# Designing a minibinder for a Rhodobacterales HPt domain

The target is an HPt domain-containing protein from Rhodobacterales.

Target sequence: MIDWTRVADLHDEIGEAGFNEVVEVFVQEMDSIVAQLRDAPEPHQLEMTLHALRGGLLNLGFTHVSALCQQGEALAAKGHPDQVDTRSIVQGYDAACQIFLSEVAQRLGHKASAG

Starting binder sequence: SLEDIKELTKRIKERLSKVDNPPTRRGLKILDKVEKVIADPGRNAELLEPAAQLIYHFASIAASDDNNGGLSKRDVSATFALGLLLKRLVRKR

In silico complex, binder last:
Amino acid sequence: MIDWTRVADLHDEIGEAGFNEVVEVFVQEMDSIVAQLRDAPEPHQLEMTLHALRGGLLNLGFTHVSALCQQGEALAAKGHPDQVDTRSIVQGYDAACQIFLSEVAQRLGHKASAG
Amino acid sequence: SLEDIKELTKRIKERLSKVDNPPTRRGLKILDKVEKVIADPGRNAELLEPAAQLIYHFASIAASDDNNGGLSKRDVSATFALGLLLKRLVRKR
């Protein structure tokens, strides 16, 4: 689930052009971090990777995936990085990002039924 | 654009200045550094990425805290966006 109120507040703050730039960079940054999880993540770096991902995701309202990251971060911090369910985090991000990109125009008050 | 980044920085600074607590004081110190760096990004090119990382990290920690570390959600989100825009500026150098 995405906190669309937070997304809308940001859009209002920086305008449509600024918002589109932010979304572009956000996706690039998050995709880069998530790629580290897809490509056989290094267990000793997993806590830092999930921490970085969690912070970024929260700021754009990706609350569900951020909670998954928090759970994995805590597990890695306790010395169990090999038990982190990275597949669920990656799949959750991919789904949330697809929902975000497909719905953001509707959620920001275009009101048109996209079908 | 650089002018949009400068205006956003100034606007966030003005809003944080209205509340005096540890998170706003820390945010204002970071924003002062950002403002100096973006005044001449060509001359300050080596400082752009550290400044972007500082403000990005600050906003990420605040977002993770209950009650956003004493900052409004609007201010935290705007500060995060500033960090991303600065990262884009670094990449375009």

Every structure here is a computer model of target and binder together, and every binding outcome is a prediction drawn from those models.

## The binder's helix 4

Q: Is Ala78→Met an upgrade on the starting binder?

A: No, it is a predicted downgrade. Ala78, on the binder's helix 4, packs against the target's Glu13, and methionine gains no further partner. The binder's Arg74 picks up a salt bridge to the target's Asp9, but its Asp4 ends up near the like-charged target Glu21. A longer side chain may be hard to accommodate here. The starting design remains the parent, meaning the best design so far, on which each step builds.

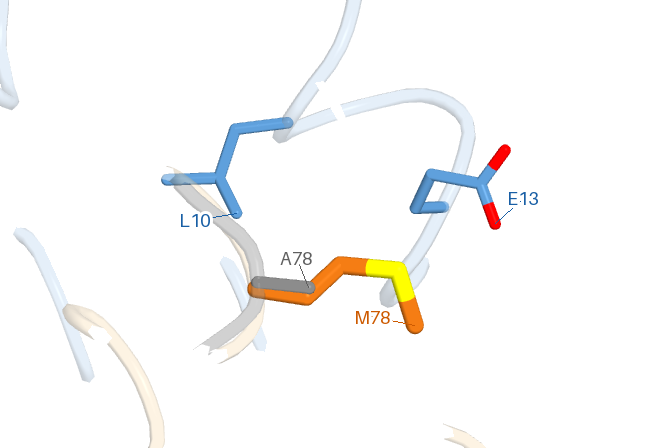
Ala78→Met beside the target's Leu10 and Glu13, with the old side chain in gray, the new one in orange and target residues in blue. In every panel, a dashed line is a polar contact in that particular model; only those that persist from model to model count as bonds in the text.

Q: Does Lys73→Arg weaken or strengthen the association with the target?

A: Neither, according to the prediction. Lys73, on helix 4, only grazes the target's Arg6. Arginine packs against that residue and forms a salt bridge with the target's Asp3, but it also brings two positive charges together. Attraction and repulsion may cancel, and the parent keeps its lysine.

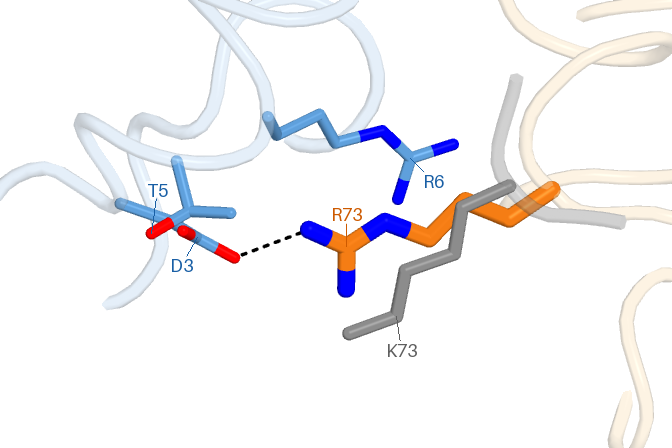
Lys73→Arg with the target's Asp3, Thr5 and Arg6.

Q: Would the Arg88→Tyr variant outcompete the parent for the target?

A: Plausibly not; the models have them evenly matched. Near the end of helix 4, Arg88 lies against the target's Glu21 and Val25 and forms a salt bridge with Glu24. Tyrosine gives up the charge pair but packs on all three. Its broad ring seems to make up for the lost attraction and no more, so Arg88 stays.

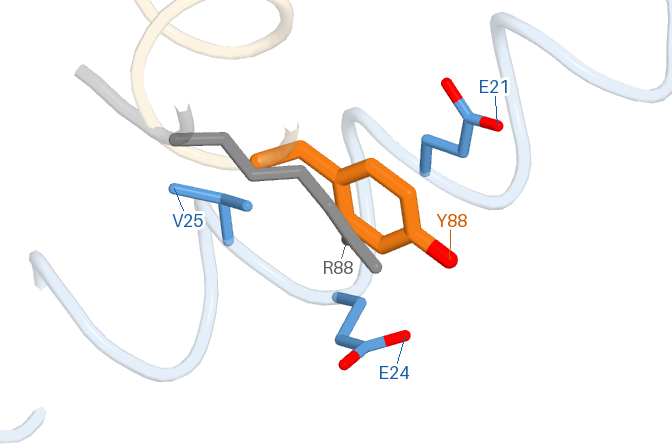
Arg88→Tyr with the target's Glu21, Glu24 and Val25.

Q: Is Leu84→Val an improvement over the parent?

A: No, predicted binding falls. Leu84, in the middle of helix 4, rests on the target's Val25 and Phe26. The shorter valine touches Val22 and Val25 but misses Phe26. The binder's Phe80 also loses the target's Phe26 and Gly56, and the backbone hydrogen bond from binder Ala59 to target Asn59 disappears. Leucine's reach may help seat this whole region.

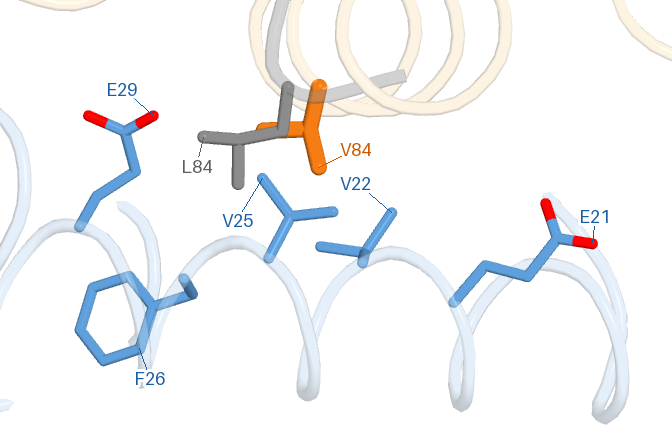
Leu84→Val among the target's Glu21, Val22, Val25, Phe26 and Glu29.

## Opposite the target's Gly55

Q: With Ser60→Asp, is binding tightened or loosened?

A: Loosened, by the look of the model. Ser60, on the binder's helix 3, packs on the target's Gly55, whereas aspartate makes only glancing contact with Gly55 and His51. New hydrogen bonds appear elsewhere, but binder Ala59 loses its bond to target Asn59, and binder Lys87 leaves target Glu29. A glycine surface offers little to compensate a charged group for shedding water, which may explain the result.

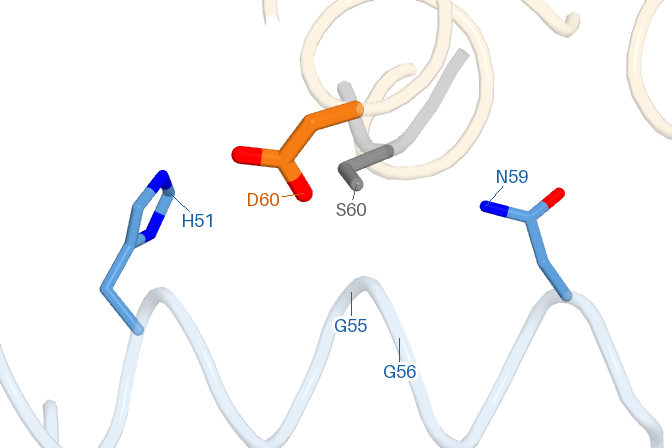
Ser60→Asp with the target's His51, Gly55, Gly56 and Asn59.

## The target surface from Leu10 to Phe26

Q: How about Ala81→Leu? Is it worth making?

A: Probably not; binding is predicted to fall sharply. The methyl group of Ala81, on helix 4, sits against the target's Leu10 and Val22. Leucine keeps both and adds Glu13 and Ile14, yet the binder's Phe80 loses contact with the target's Leu60. The likely problem is space: a bulky group can touch more residues while propping the surfaces apart.

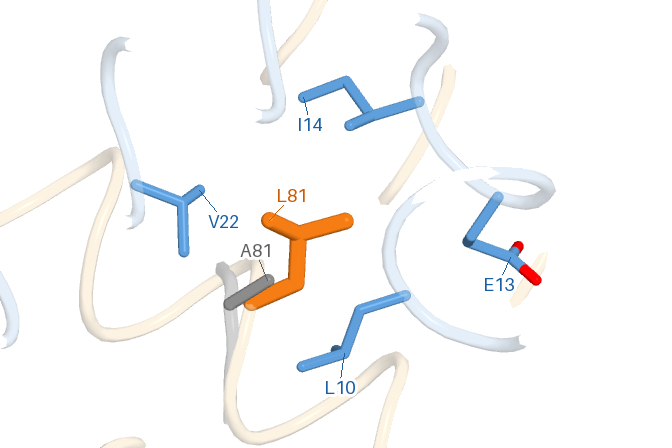
Ala81→Leu with the target's Leu10, Glu13, Ile14 and Val22.

Q: Is Leu8→Val an upgrade?

A: No, the prediction makes it a downgrade. From the binder's helix 1, Leu8 reaches the target's Glu13 and Ile14. Valine holds on to Ile14 alone, and no other contact changes. It is still hydrophobic but apparently too short to cover both residues, so leucine remains.

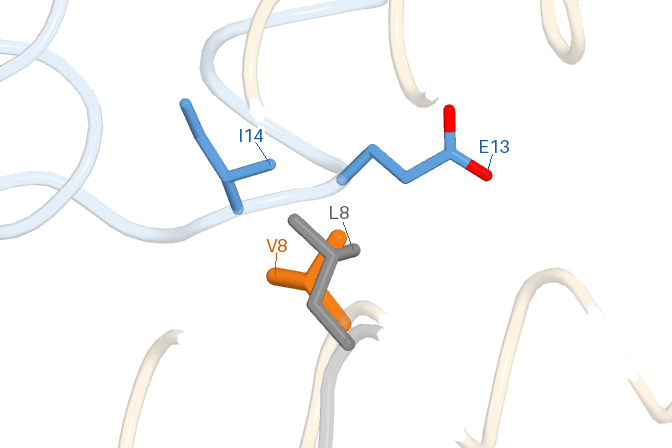
Leu8→Val next to the target's Glu13 and Ile14.

Q: Does Leu84→Ile weaken or strengthen the association?

A: It is expected to weaken it. Like valine at this helix 4 position, isoleucine trades the target's Phe26 for Val22 while keeping Val25, and the hydrogen bond between binder Ala59 and target Asn59 goes again. Isoleucine matches leucine in size, which points to shape as the cause. Both replacements branch right beside the backbone, while leucine carries its fork farther out.

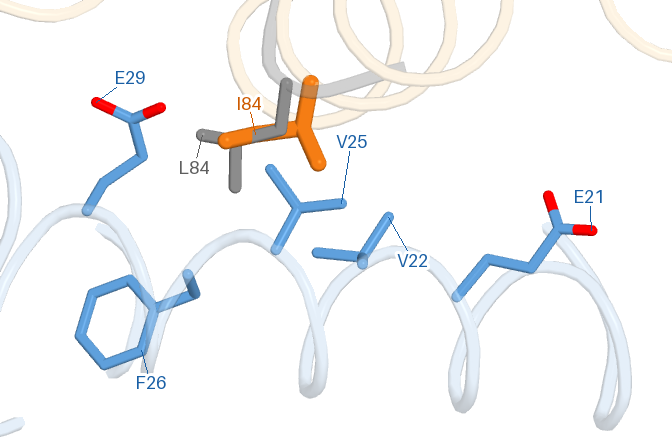
Leu84→Ile among the target's Glu21, Val22, Val25, Phe26 and Glu29.

Q: Would the Arg11→Gln variant outcompete the parent?

A: No, it is predicted to lose. Arg11, on helix 1, holds the target's Glu13 in two ways, through a salt bridge to its side chain and a hydrogen bond to its backbone. Glutamine, shorter and uncharged, makes no lasting contact with the target. Arginine's length and charge both appear useful here.

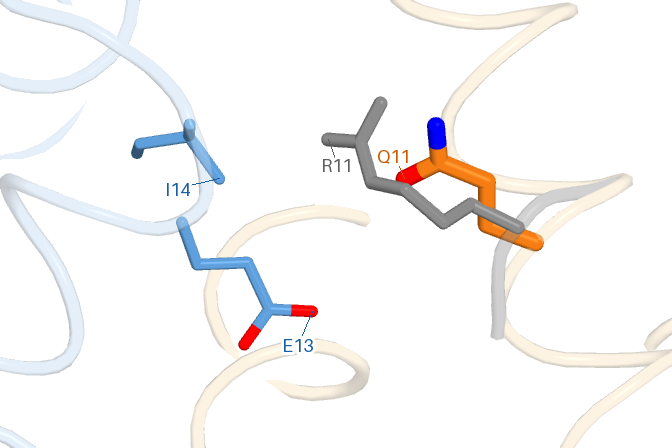
Arg11→Gln near the target's Glu13 and Ile14.

Q: Is Ala78→Tyr an improvement over the parent?

A: No, it is a large setback in predicted binding. Tyrosine adds the target's Leu10 to alanine's contact with Glu13, and binder Arg74 pairs with target Asp9. However, the binder's Arg15 loses its salt bridge to Glu13, and on helix 3, Ala59 and Ser60 let go of the target's Asn59 and Gly55. Taken with the methionine result, this suggests that bulk here shifts the fit, with a rigid ring doing more harm.

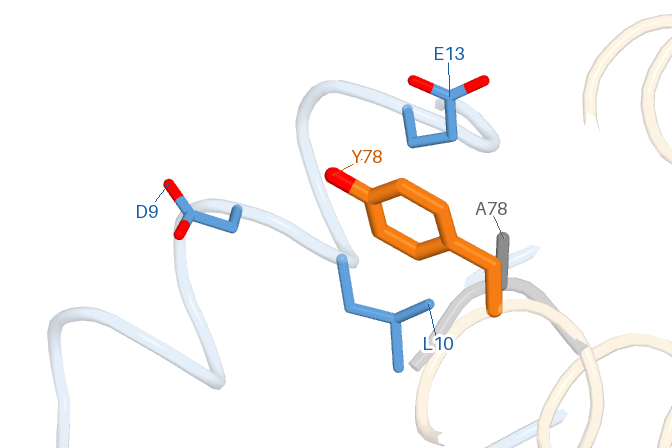
Ala78→Tyr with the target's Asp9, Leu10 and Glu13.

Q: With Ala81→Met, is binding tightened or loosened?

A: Loosened in the prediction, though less than with leucine. Methionine likewise extends alanine's contacts with the target's Leu10 and Val22 to Glu13 and Ile14. Binder Phe80 again loses target Leu60, and binder Ser60 comes off target Gly55. A flexible, unbranched chain may ease the crowding without removing it.

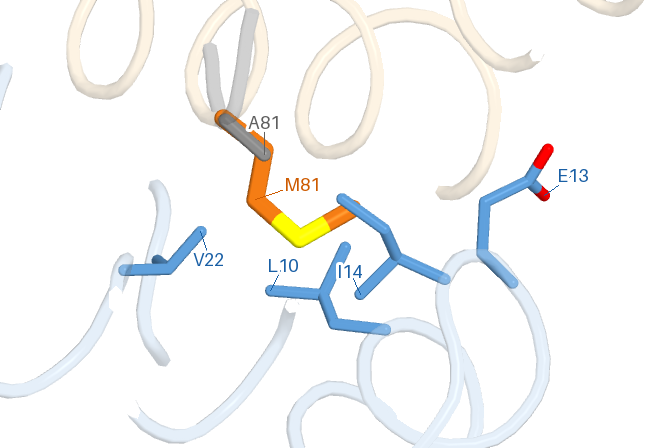
Ala81→Met with the target's Leu10, Glu13, Ile14 and Val22.

Q: And Ala81→Gln, is that worth it?

A: Probably not; a steep drop in binding is predicted. The model cannot place this variant on the target with confidence, so there are no new contacts to interpret. Glutamine would push a larger, polar group between the target's hydrophobic Leu10 and Val22. All three replacements are consistent with a site that has room for little more than alanine.

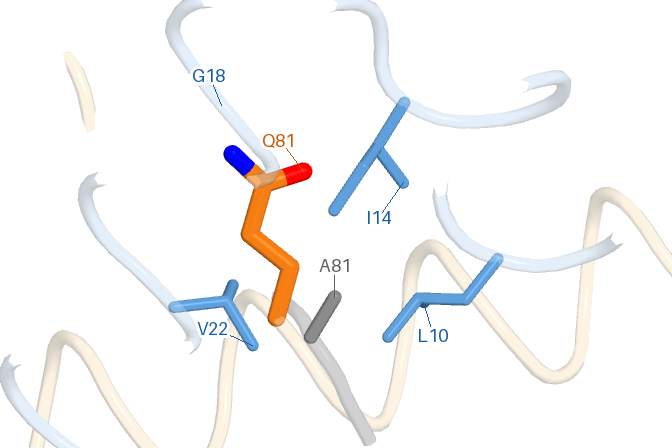
Ala81→Gln with the target's Leu10, Ile14, Gly18 and Val22.

Q: Is Leu85→Ala an upgrade?

A: No, it is a major downgrade in the models. One turn along helix 4 from Ala81, Leu85 packs on the target's Glu21 and Val22. Alanine just brushes Val22, and the binder's Ala81 and Leu84 shuffle their contacts. The lost hydrophobic coverage is the likely cause, so this position seems to need the very bulk that position 81 rejects.

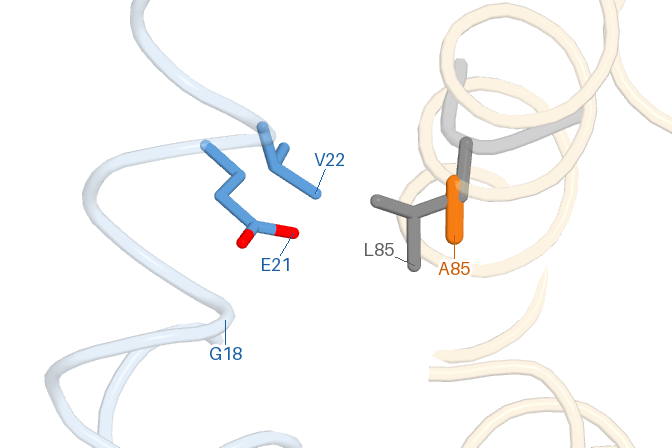
Leu85→Ala with the target's Gly18, Glu21 and Val22.

## Helix 3 against the target's Arg54 and Gly55

Q: Does Ser64→Val weaken or strengthen the association?

A: It strengthens it, the prediction says. Ser64, on helix 3, skims the target's Arg54, Gly55 and Leu58. Valine packs properly on Arg54, with no other contact changing. Although arginine is charged at its tip, its stem is hydrocarbon and could suit valine's methyl groups. The Val64 variant becomes the parent.

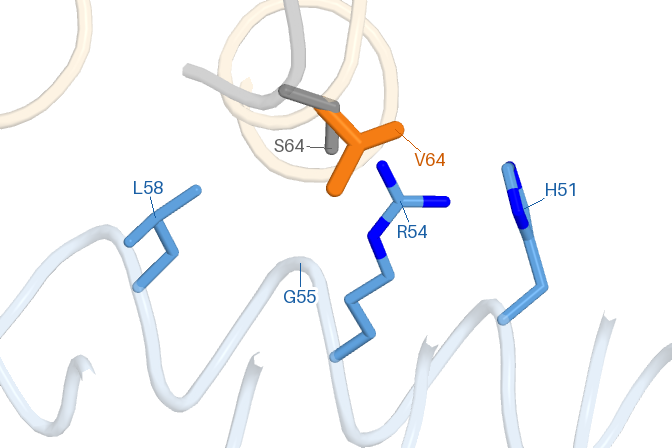
Ser64→Val with the target's His51, Arg54, Gly55 and Leu58.

Q: Would the Ser60→Val variant outcompete this parent?

A: Yes, it is predicted to. Serine and valine both pack on the target's Gly55, so the contacts alone do not explain the gain. Glycine leaves its stretch of helix exposed, and a compact nonpolar group may cover it better than a hydroxyl does. That reading also fits the poor showing of aspartate here. The parent now carries both Val60 and Val64.

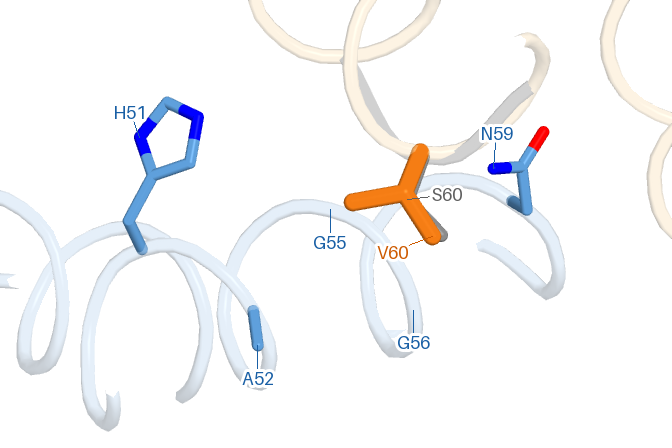
Ser60→Val with the target's His51, Ala52, Gly55, Gly56 and Asn59.

## The loop and the start of helix 4

Q: Is Asn67→Asp an improvement over the parent?

A: No, predicted binding is on par. Position 67 lies in the binder's loop between helices 3 and 4, where neither side chain keeps up any contact with the target. The added charge presumably faces water, and Asn67 stays.

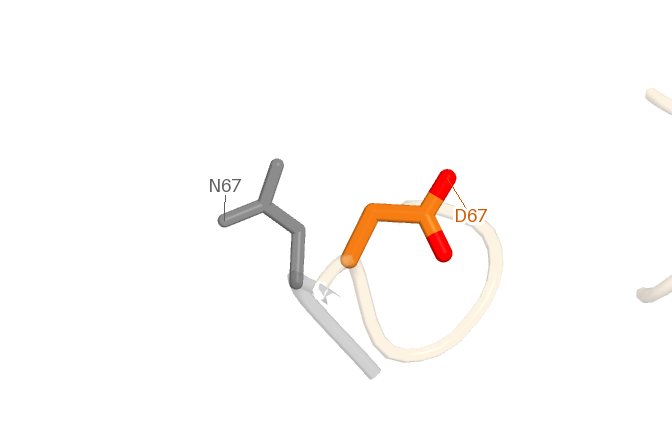
Asn67→Asp, with no target residue close enough to be drawn.

Q: With Arg74→Asp, is binding tightened or loosened?

A: Seemingly neither, in the model. Arg74, early in helix 4, forms a salt bridge with the target's Glu13. Aspartate loses it and sits against the like-charged target Asp9, while binder Lys73 gains a backbone hydrogen bond to target Arg6. The contacts do not fully explain this tolerance, though Glu13 still has the binder's Arg11 and Arg15 as partners. The parent keeps Arg74.

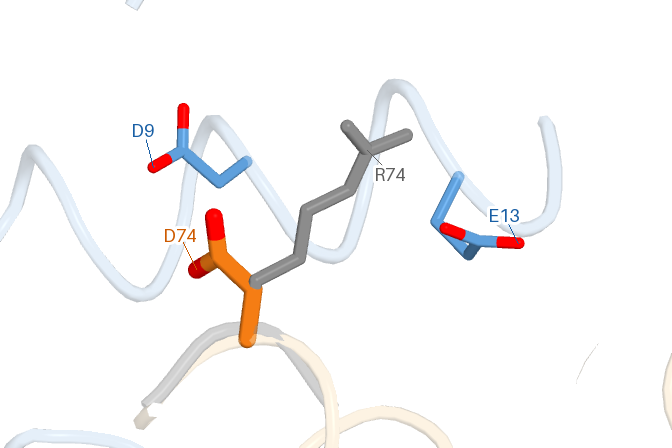
Arg74→Asp with the target's Asp9 and Glu13.

## The whole interface

The best design overall carries Ser60→Val and Ser64→Val. It is predicted to bind far better than the starting design, and its interface is modelled with confidence.

Final binder sequence: SLEDIKELTKRIKERLSKVDNPPTRRGLKILDKVEKVIADPGRNAELLEPAAQLIYHFAVIAAVDDNNGGLSKRDVSATFALGLLLKRLVRKR

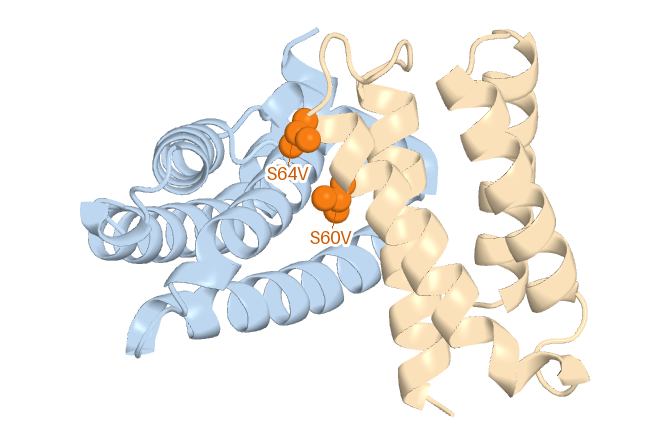
The final complex, with the target in pale blue, the binder in pale orange and the side chains that differ from the start as orange spheres.

So what does this target want? The predictions favor a closely fitted hydrophobic face on the binder's helix 4. Alanine does best at 78 and 81, against the target's Glu13, Leu10 and Val22. Leucine does best at 84, where it reaches the target's Phe26, and at 85, where it covers Glu21 and Val22. The binder's Phe80 packs on the target's Phe26, Gly56, Asn59 and Leu60 and looks central, although no step replaces it.

On helix 3, the models prefer compact nonpolar side chains, with Val60 over the target's Gly55 and Val64 against Arg54. On helix 1, they favor Leu8 across the target's Glu13 and Ile14, and Arg11 paired with Glu13. The binder's Arg15 and Arg91 add untested salt bridges to the target's Glu13 and Glu29. Binder positions 67, 73, 74 and 88 each tolerate the one replacement tried, so not every salt bridge appears essential.

The predictions argue against bulk at binder positions 78 and 81, branching next to the backbone at 84, shorter side chains at 8 and 85, loss of the arginine at 11, and a negative charge at 60.